# Antibody variants against a bacterial nucleotidyltransferase domain-containing protein

Target, a bacterial nucleotidyltransferase domain-containing protein: MSQISALGDLPPCTVEQINSVLRRFPEIRWVKLYGSRAMGRHRPGSDIDLAFSAPHDCSAALAGALEDLPTPYLVDVTHWESLRHEGLRRHIATVGLPWPEAHGHP

Starting antibody Fv, numbered sequentially along each chain: VH: QVQLVQSGAEVKKPGASVKVSCKASGYTFTEYDINWVRQAPGQGLEWMGEIDPGLDIAYYDEKFQGRVTMTRDTSISTAYMELSRLRSDDTAVYYCARSNYYTSRSLDYWGQGTTVTVSS VL: DIQMTQSPSFLSASVGDRVTITCRASQSVSRRLAWYQQKPEKAPKRLIYKAIRLSSGVPSRFSGSGSGTEFTLTISSLQPEDFATYYCQQLSPGFSTFGQGTKLEIK

Predicted structure:
């Protein structure tokens, strides 16, 4: 069994489940993992905190679709362009790790 | 042990200002936001705002904008809330509470409360 | 501006009952919601965060559910020490709102 991924210590199957949802939102420009998993301060059951860039705030629809996944992890999403909390913006900018397959070409 | 200890009770006249302090201990003060929440007698909880002590940036509820100022002194791990142009309906218990903005942002530790009474 | 409405405002129940308190947001807050318990003359205590996560030291009879606009706090088997007022809170970055509260009285 290969090491569970370098990306926030998440199982590859969980990453692919999340990616299957992200592909339904082609307006998303990028996704970053932030929070405890990005800092390496997480526990195995820690939440998955994602920031995303998009021209419009689709976070409600995206969060709803992610909640439907058969995964034990709670996934939280934050829309980058509407985020006004400077502390959280700086955390995402400095600690955030690129999420795979959500960084497709325009 | 995380602890938030607030200044003592205050009695003020209408038109005055009050400044409540909240001294933090048991954690790295600049890594968590300090929120201020008030509760009038027999009433519910009312969020007033929060300060990021690392960045010295505050966010205020619209109803307090222009009357409230939240500050801190990182050398003594203390946050302050000042409310100006006091009215009798500002009579309340004022709480400080800690949050971590990149995890849950909920209020995990609370101060004991400071009673502010505004009367003529 | 996000309004949070709790129901019921007042609830009376017996020890051992299952108690449900609801909180409704005027617009989606995703899972950015917490529940607090406040006993008379005391500061509130966090019970639930991220809508469903139990805080450390909180008995397992407490649970939270919901997302978006409708949330539920459940006490599966009411105990005498659960007599208190309960509040929900939405937790948008840089802005927060409490519900008006639910006072729970034990018969």

All structures and changes in binding described here were computed, not measured.

1. Light-chain G94P replaced a CDR-L3 glycine that grazed target H85. The mutation was predicted to be neutral, so the parent sequence, the best design so far, stayed unchanged. Proline rested against target R84 and H85, but the added contact brought no evident benefit.

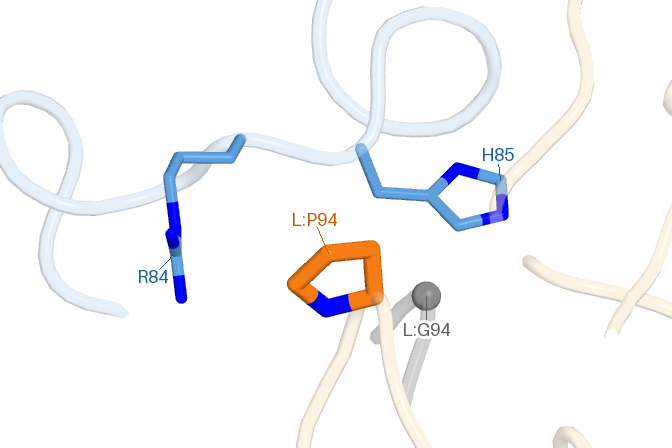
Light-chain G94P beside target R84 and H85, with the old side chain gray, the new one orange and target residues blue. These views use one predicted model apiece and draw its polar contacts as dashes; the text counts only contacts that most of the models share.

2. Heavy-chain Y59F removed the hydroxyl from a CDR-H2 tyrosine that lay against target H85 and hydrogen-bonded to the E86 backbone. Predicted affinity fell sharply. No reliable pose emerged, but the result suggests that this hydrogen bond was an important anchor.

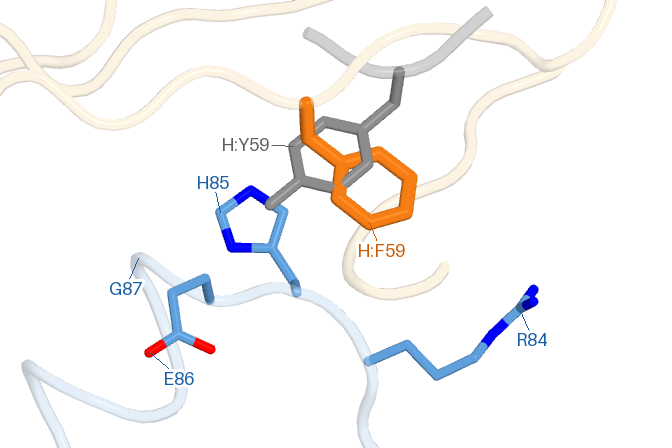
Heavy-chain Y59F beside target R84, H85, E86 and G87.

3. Heavy-chain D52Y changed a residue at the edge of target G87, while light-chain R53F replaced a salt-bridge partner of target D47. The design underperformed badly in silico. It could not be placed with confidence, and either the lost charges or the aromatic bulk might have been responsible.

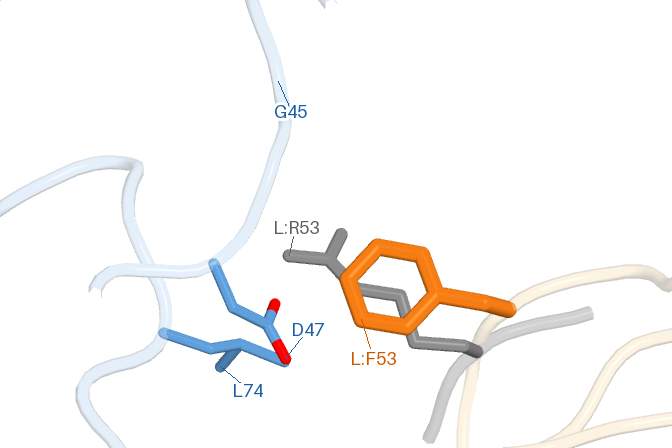
Light-chain R53F near target G45, D47 and L74.

4. Heavy-chain D33P replaced the CDR-H1 aspartate hydrogen-bonded to target H85. It was predicted to be highly damaging. Proline made no lasting target contact, and a new bond from heavy-chain E50 to target H85 did not compensate. Losing the aspartate's bond probably mattered, and proline may also have strained the backbone.

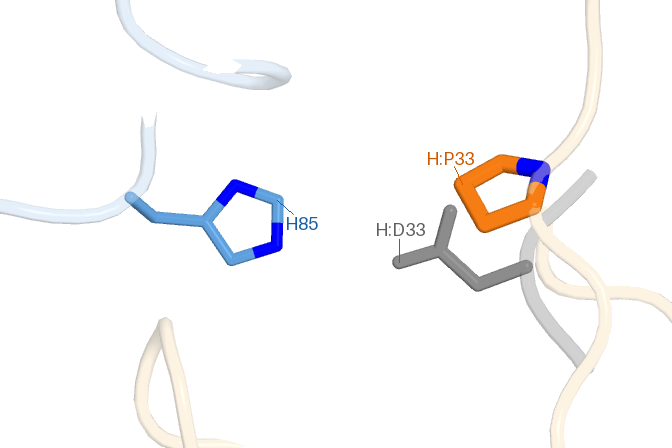
Heavy-chain D33P beside target H85.

5. Heavy-chain D33N altered the same partner of target H85, and heavy-chain Y102N replaced a CDR-H3 ring lying against target G35, M39 and H91. Predicted affinity fell. Both asparagines only skimmed the target, so the cost could reflect the missing hydrogen bond, the missing ring or both.

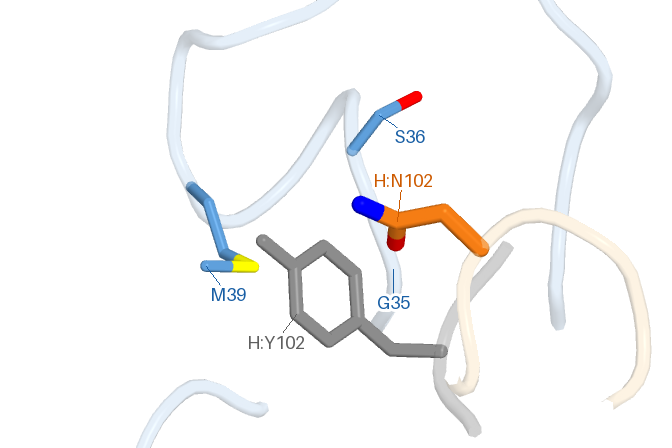
Heavy-chain Y102N near target G35, S36 and M39, with the old binder overlaid on the new pose.

6. Light-chain R31K and G94Y came together. The arginine had paired with target E67 and touched L74, while the glycine had grazed target H85. This design was predicted to bind more weakly. Lysine kept both partners and tyrosine reached target R84, but light-chain P93 lost contact with target H85. The tyrosine may have disturbed CDR-L3, although neither mutation was tested alone.

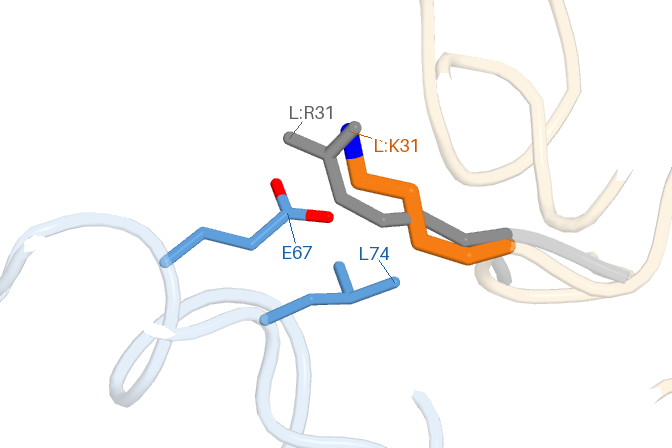
Light-chain R31K beside target E67 and L74.

7. Heavy-chain E50Y changed a residue in marginal contact with target H85, and light-chain K50W replaced a lysine salt-bridged to target D47 and D49. The pair was predicted to be strongly deleterious. Without a trustworthy pose, lost attraction to that acidic patch and crowding by the rings both remained plausible causes.

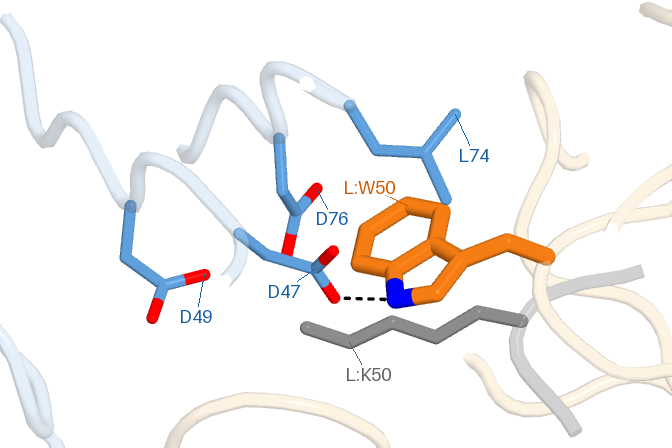
Light-chain K50W near target D47, D49, L74 and D76.

8. Heavy-chain I57A trimmed a side chain resting on target E86. With it came light-chain R32K, at an arginine that formed a salt bridge with target D76 and hydrogen bonds with T78 and the V77 backbone. The design underperformed in silico. Lysine retained those interactions, but alanine lost contact, and light-chain P93 slipped off target H85. Either mutation could have contributed.

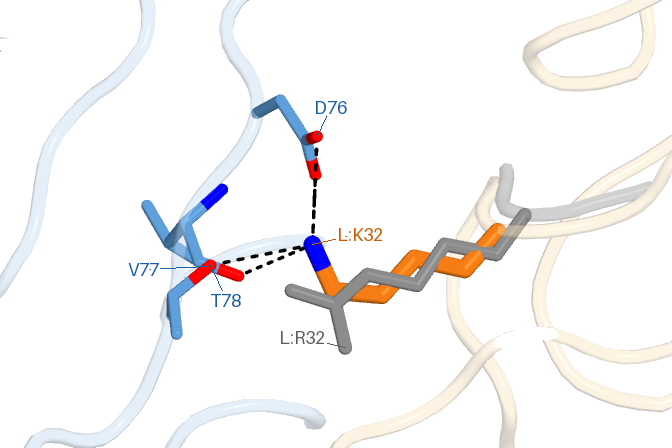
Light-chain R32K beside target D76, V77 and T78.

9. Light-chain R53K exchanged a salt-bridge partner of target D47, and light-chain L91H changed a CDR-L3 residue without persistent target contact. Predicted affinity rose, and both mutations entered the parent sequence. Lysine kept the bridge and also touched target L74, while histidine stayed out of steady contact. The extra packing or an indirect effect on CDR-L3 might explain the gain.

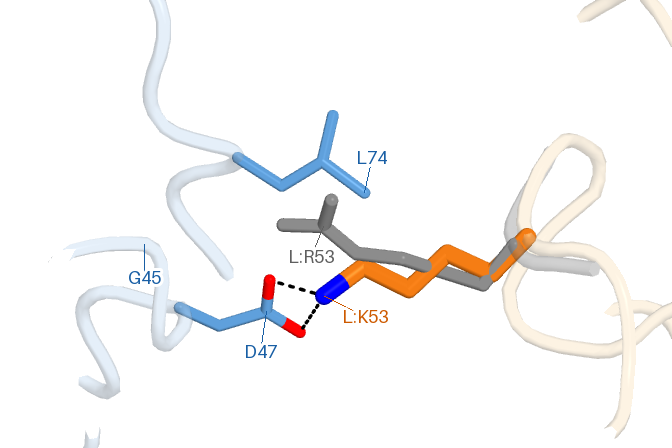
Light-chain R53K near target G45, D47 and L74.

10. Light-chain R32K was next tried alone, replacing the arginine that engaged target D76, V77 and T78. It was predicted to be deleterious. Lysine held the first two but lost the hydrogen bond to target T78, and target H85 lost contacts with heavy-chain R105 and light-chain P93. Because design 8 kept the T78 bond and also fell, arginine's overall reach and shape may matter beyond that one interaction.

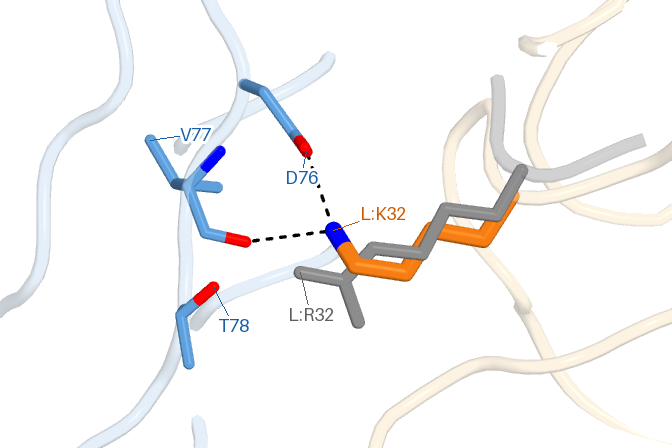
Light-chain R32K alongside target D76, V77 and T78.

11. Heavy-chain L55Y replaced a leucine lying against target E86 and R90. Heavy-chain Y102D removed the ring that contacted target G35, M39 and H91 and hydrogen-bonded to R41. The design was predicted to bind far more weakly. The new tyrosine kept only target R90, the aspartate made little contact, and heavy-chain Y101 left target H85. Trading a ring for a negative charge near target D49 was a plausible cause.

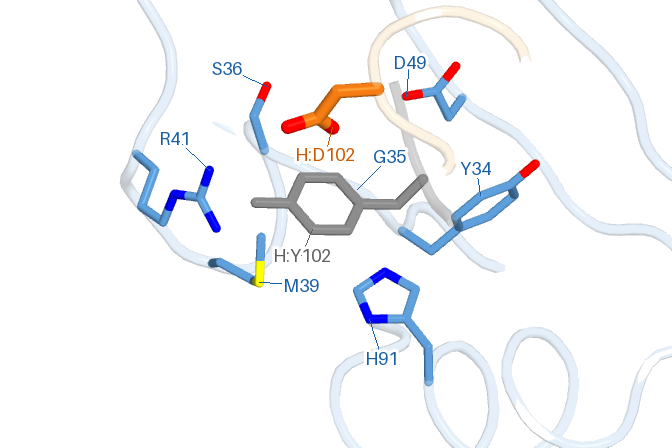
Heavy-chain Y102D among target G35, M39, R41, D49 and H91.

12. Heavy-chain D33Q altered a hydrogen-bond partner of target H85, while light-chain K50D reversed a charge paired with target D47. Predicted affinity fell steeply. Glutamine made no stable contact, and the new aspartate sat close to target D47, probably repelling it. New contacts elsewhere, including a salt bridge from heavy-chain E31 to target R41, did not offset these changes.

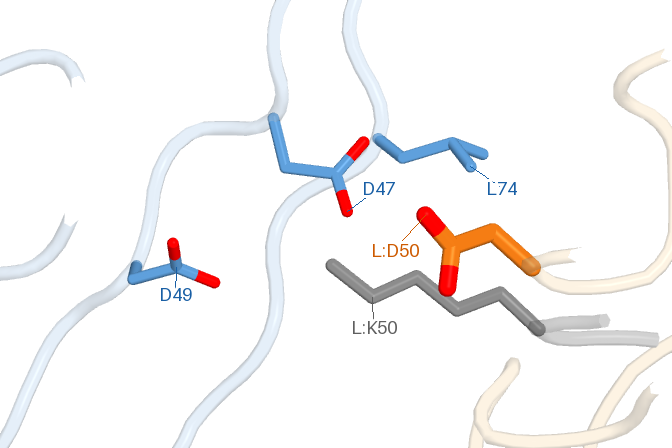
Light-chain K50D near target D47, D49 and L74.

13. Heavy-chain T103D changed a CDR-H3 residue that brushed target S36, and light-chain K53R restored arginine where lysine contacted target D47 and L74. The combination was predicted to be tolerated, leaving the parent sequence as it was. Arginine kept both contacts. The aspartate lay near the like charges of target D47 and D49, so any repulsion was apparently small or offset by the other mutation.

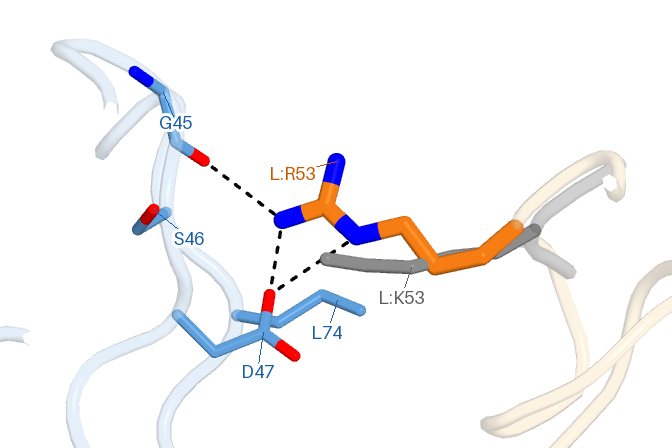
Light-chain K53R near target G45, S46, D47 and L74.

14. Light-chain S30L replaced a CDR-L1 serine that scarcely reached target A63, accompanied by light-chain K53R beside target D47 and L74. This design outperformed the parent sequence in silico and took its place. Leucine settled against target S59 and A60 on a helix, while arginine preserved the lysine's contacts. The added nonpolar packing was the likelier source of the gain, though S30L was not tested alone.

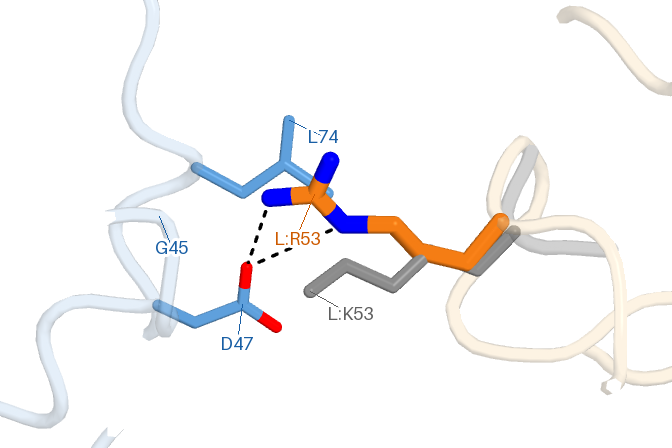
Light-chain K53R beside target G45, D47 and L74.

15. Light-chain L30S removed that leucine from target S59 and A60, and light-chain R31Y replaced the arginine that paired with target E67 and touched L74. Predicted affinity fell. Serine made only glancing contact, and tyrosine lay against target E67 and L74 without a salt bridge. Both losses may have loosened the hold of CDR-L1.

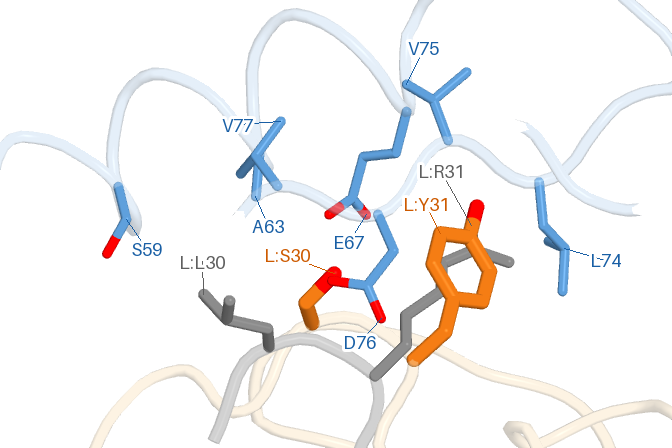
Light-chain L30S and R31Y near target S59, A63, E67 and L74.

16. Heavy-chain L55Y, at the leucine touching target E86 and R90, was combined with light-chain R31H, at the arginine contacting target E67 and L74. Predicted affinity hardly moved, and neither was kept. Tyrosine met target G87 and R90, while histidine hydrogen-bonded to target E67 and touched L74. A polar bond may therefore substitute for the salt bridge. The result also points toward heavy-chain Y102D as the main liability in design 11.

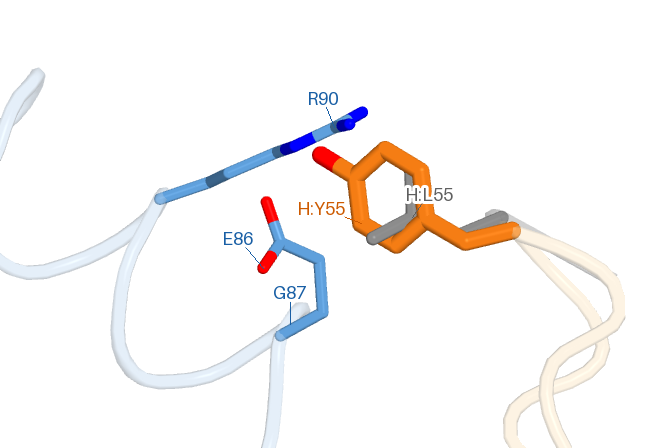
Heavy-chain L55Y beside target E86, G87 and R90.

17. Heavy-chain R105D reversed the charge of a CDR-H3 residue that only grazed target L88. It was predicted to be beneficial and joined the parent sequence. Aspartate had no consistent target partner, so direct contacts did not explain the gain. An effect on loop shape or charge balance was possible.

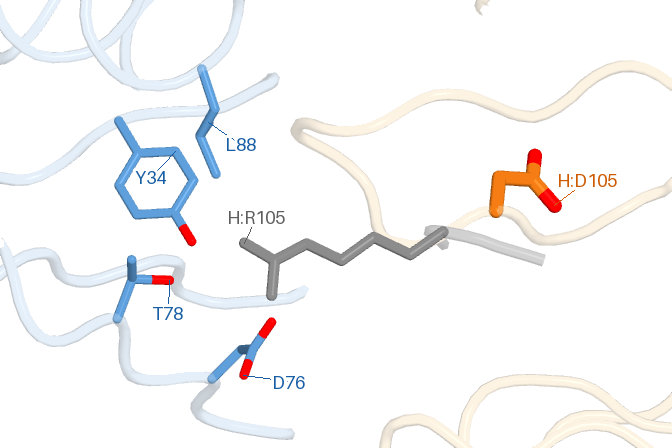
Heavy-chain R105D near target Y34, D76, T78 and L88.

18. Heavy-chain Y102W enlarged the ring nestled against target Y34, G35, M39 and H91. The mutation was predicted to be neutral and was not carried forward. Tryptophan retained target M39 and H91, suggesting that either aromatic residue could cover this surface adequately.

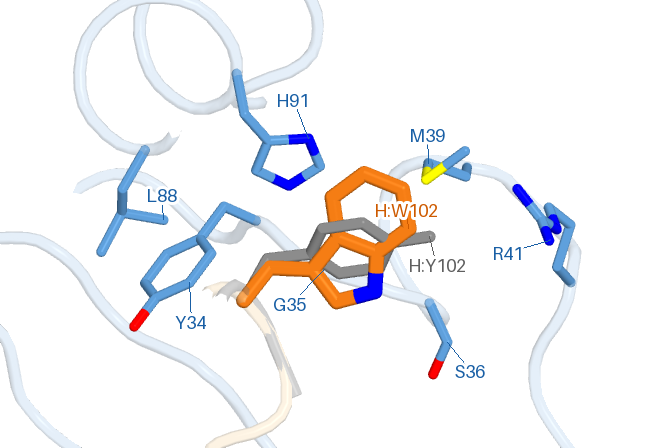
Heavy-chain Y102W among target Y34, G35, M39 and H91.

Design 17 was the best overall and was predicted to bind far more tightly than the starting antibody, through a confidently modelled interface. It carried light-chain S30L and L91H and heavy-chain R105D, with light-chain position 53 back at arginine.

Final sequence: VH: QVQLVQSGAEVKKPGASVKVSCKASGYTFTEYDINWVRQAPGQGLEWMGEIDPGLDIAYYDEKFQGRVTMTRDTSISTAYMELSRLRSDDTAVYYCARSNYYTSDSLDYWGQGTTVTVSS VL: DIQMTQSPSFLSASVGDRVTITCRASQSVLRRLAWYQQKPEKAPKRLIYKAIRLSSGVPSRFSGSGSGTEFTLTISSLQPEDFATYYCQQHSPGFSTFGQGTKLEIK

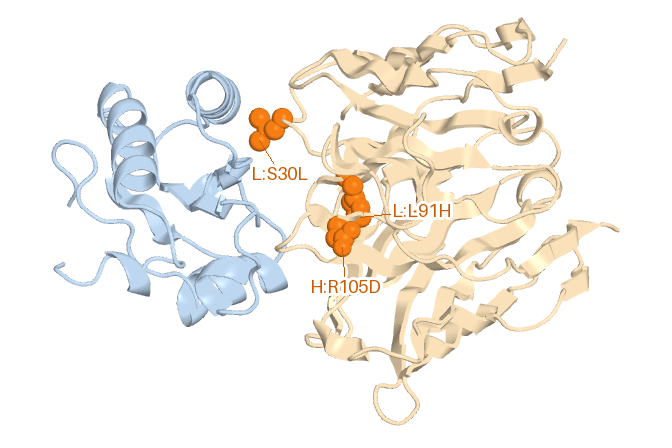
The final complex, with the target pale blue, the binder pale orange and side chains that differ from the start as orange spheres.

On the light chain, the predictions favored positive side chains facing the target's acidic residues: K50 and an arginine or lysine at position 53 toward target D47, and arginine rather than lysine at position 32 toward target D76. Light-chain position 31 appeared to need a charged or hydrogen-bonding partner for target E67, such as arginine or histidine. Light-chain L30, against the target helix, and H91, out of steady contact, each arrived in a favorable pair.

On the heavy chain, the predictions favored D33 and Y59 for their hydrogen bonds to target H85 and the E86 backbone, an aromatic ring at position 102 against target M39 and H91, and aspartate over arginine at position 105. They argued against removing those bonds, replacing that ring with a small polar residue, or combining mutations that put acidic or aromatic groups in place of the basic residues facing target D47.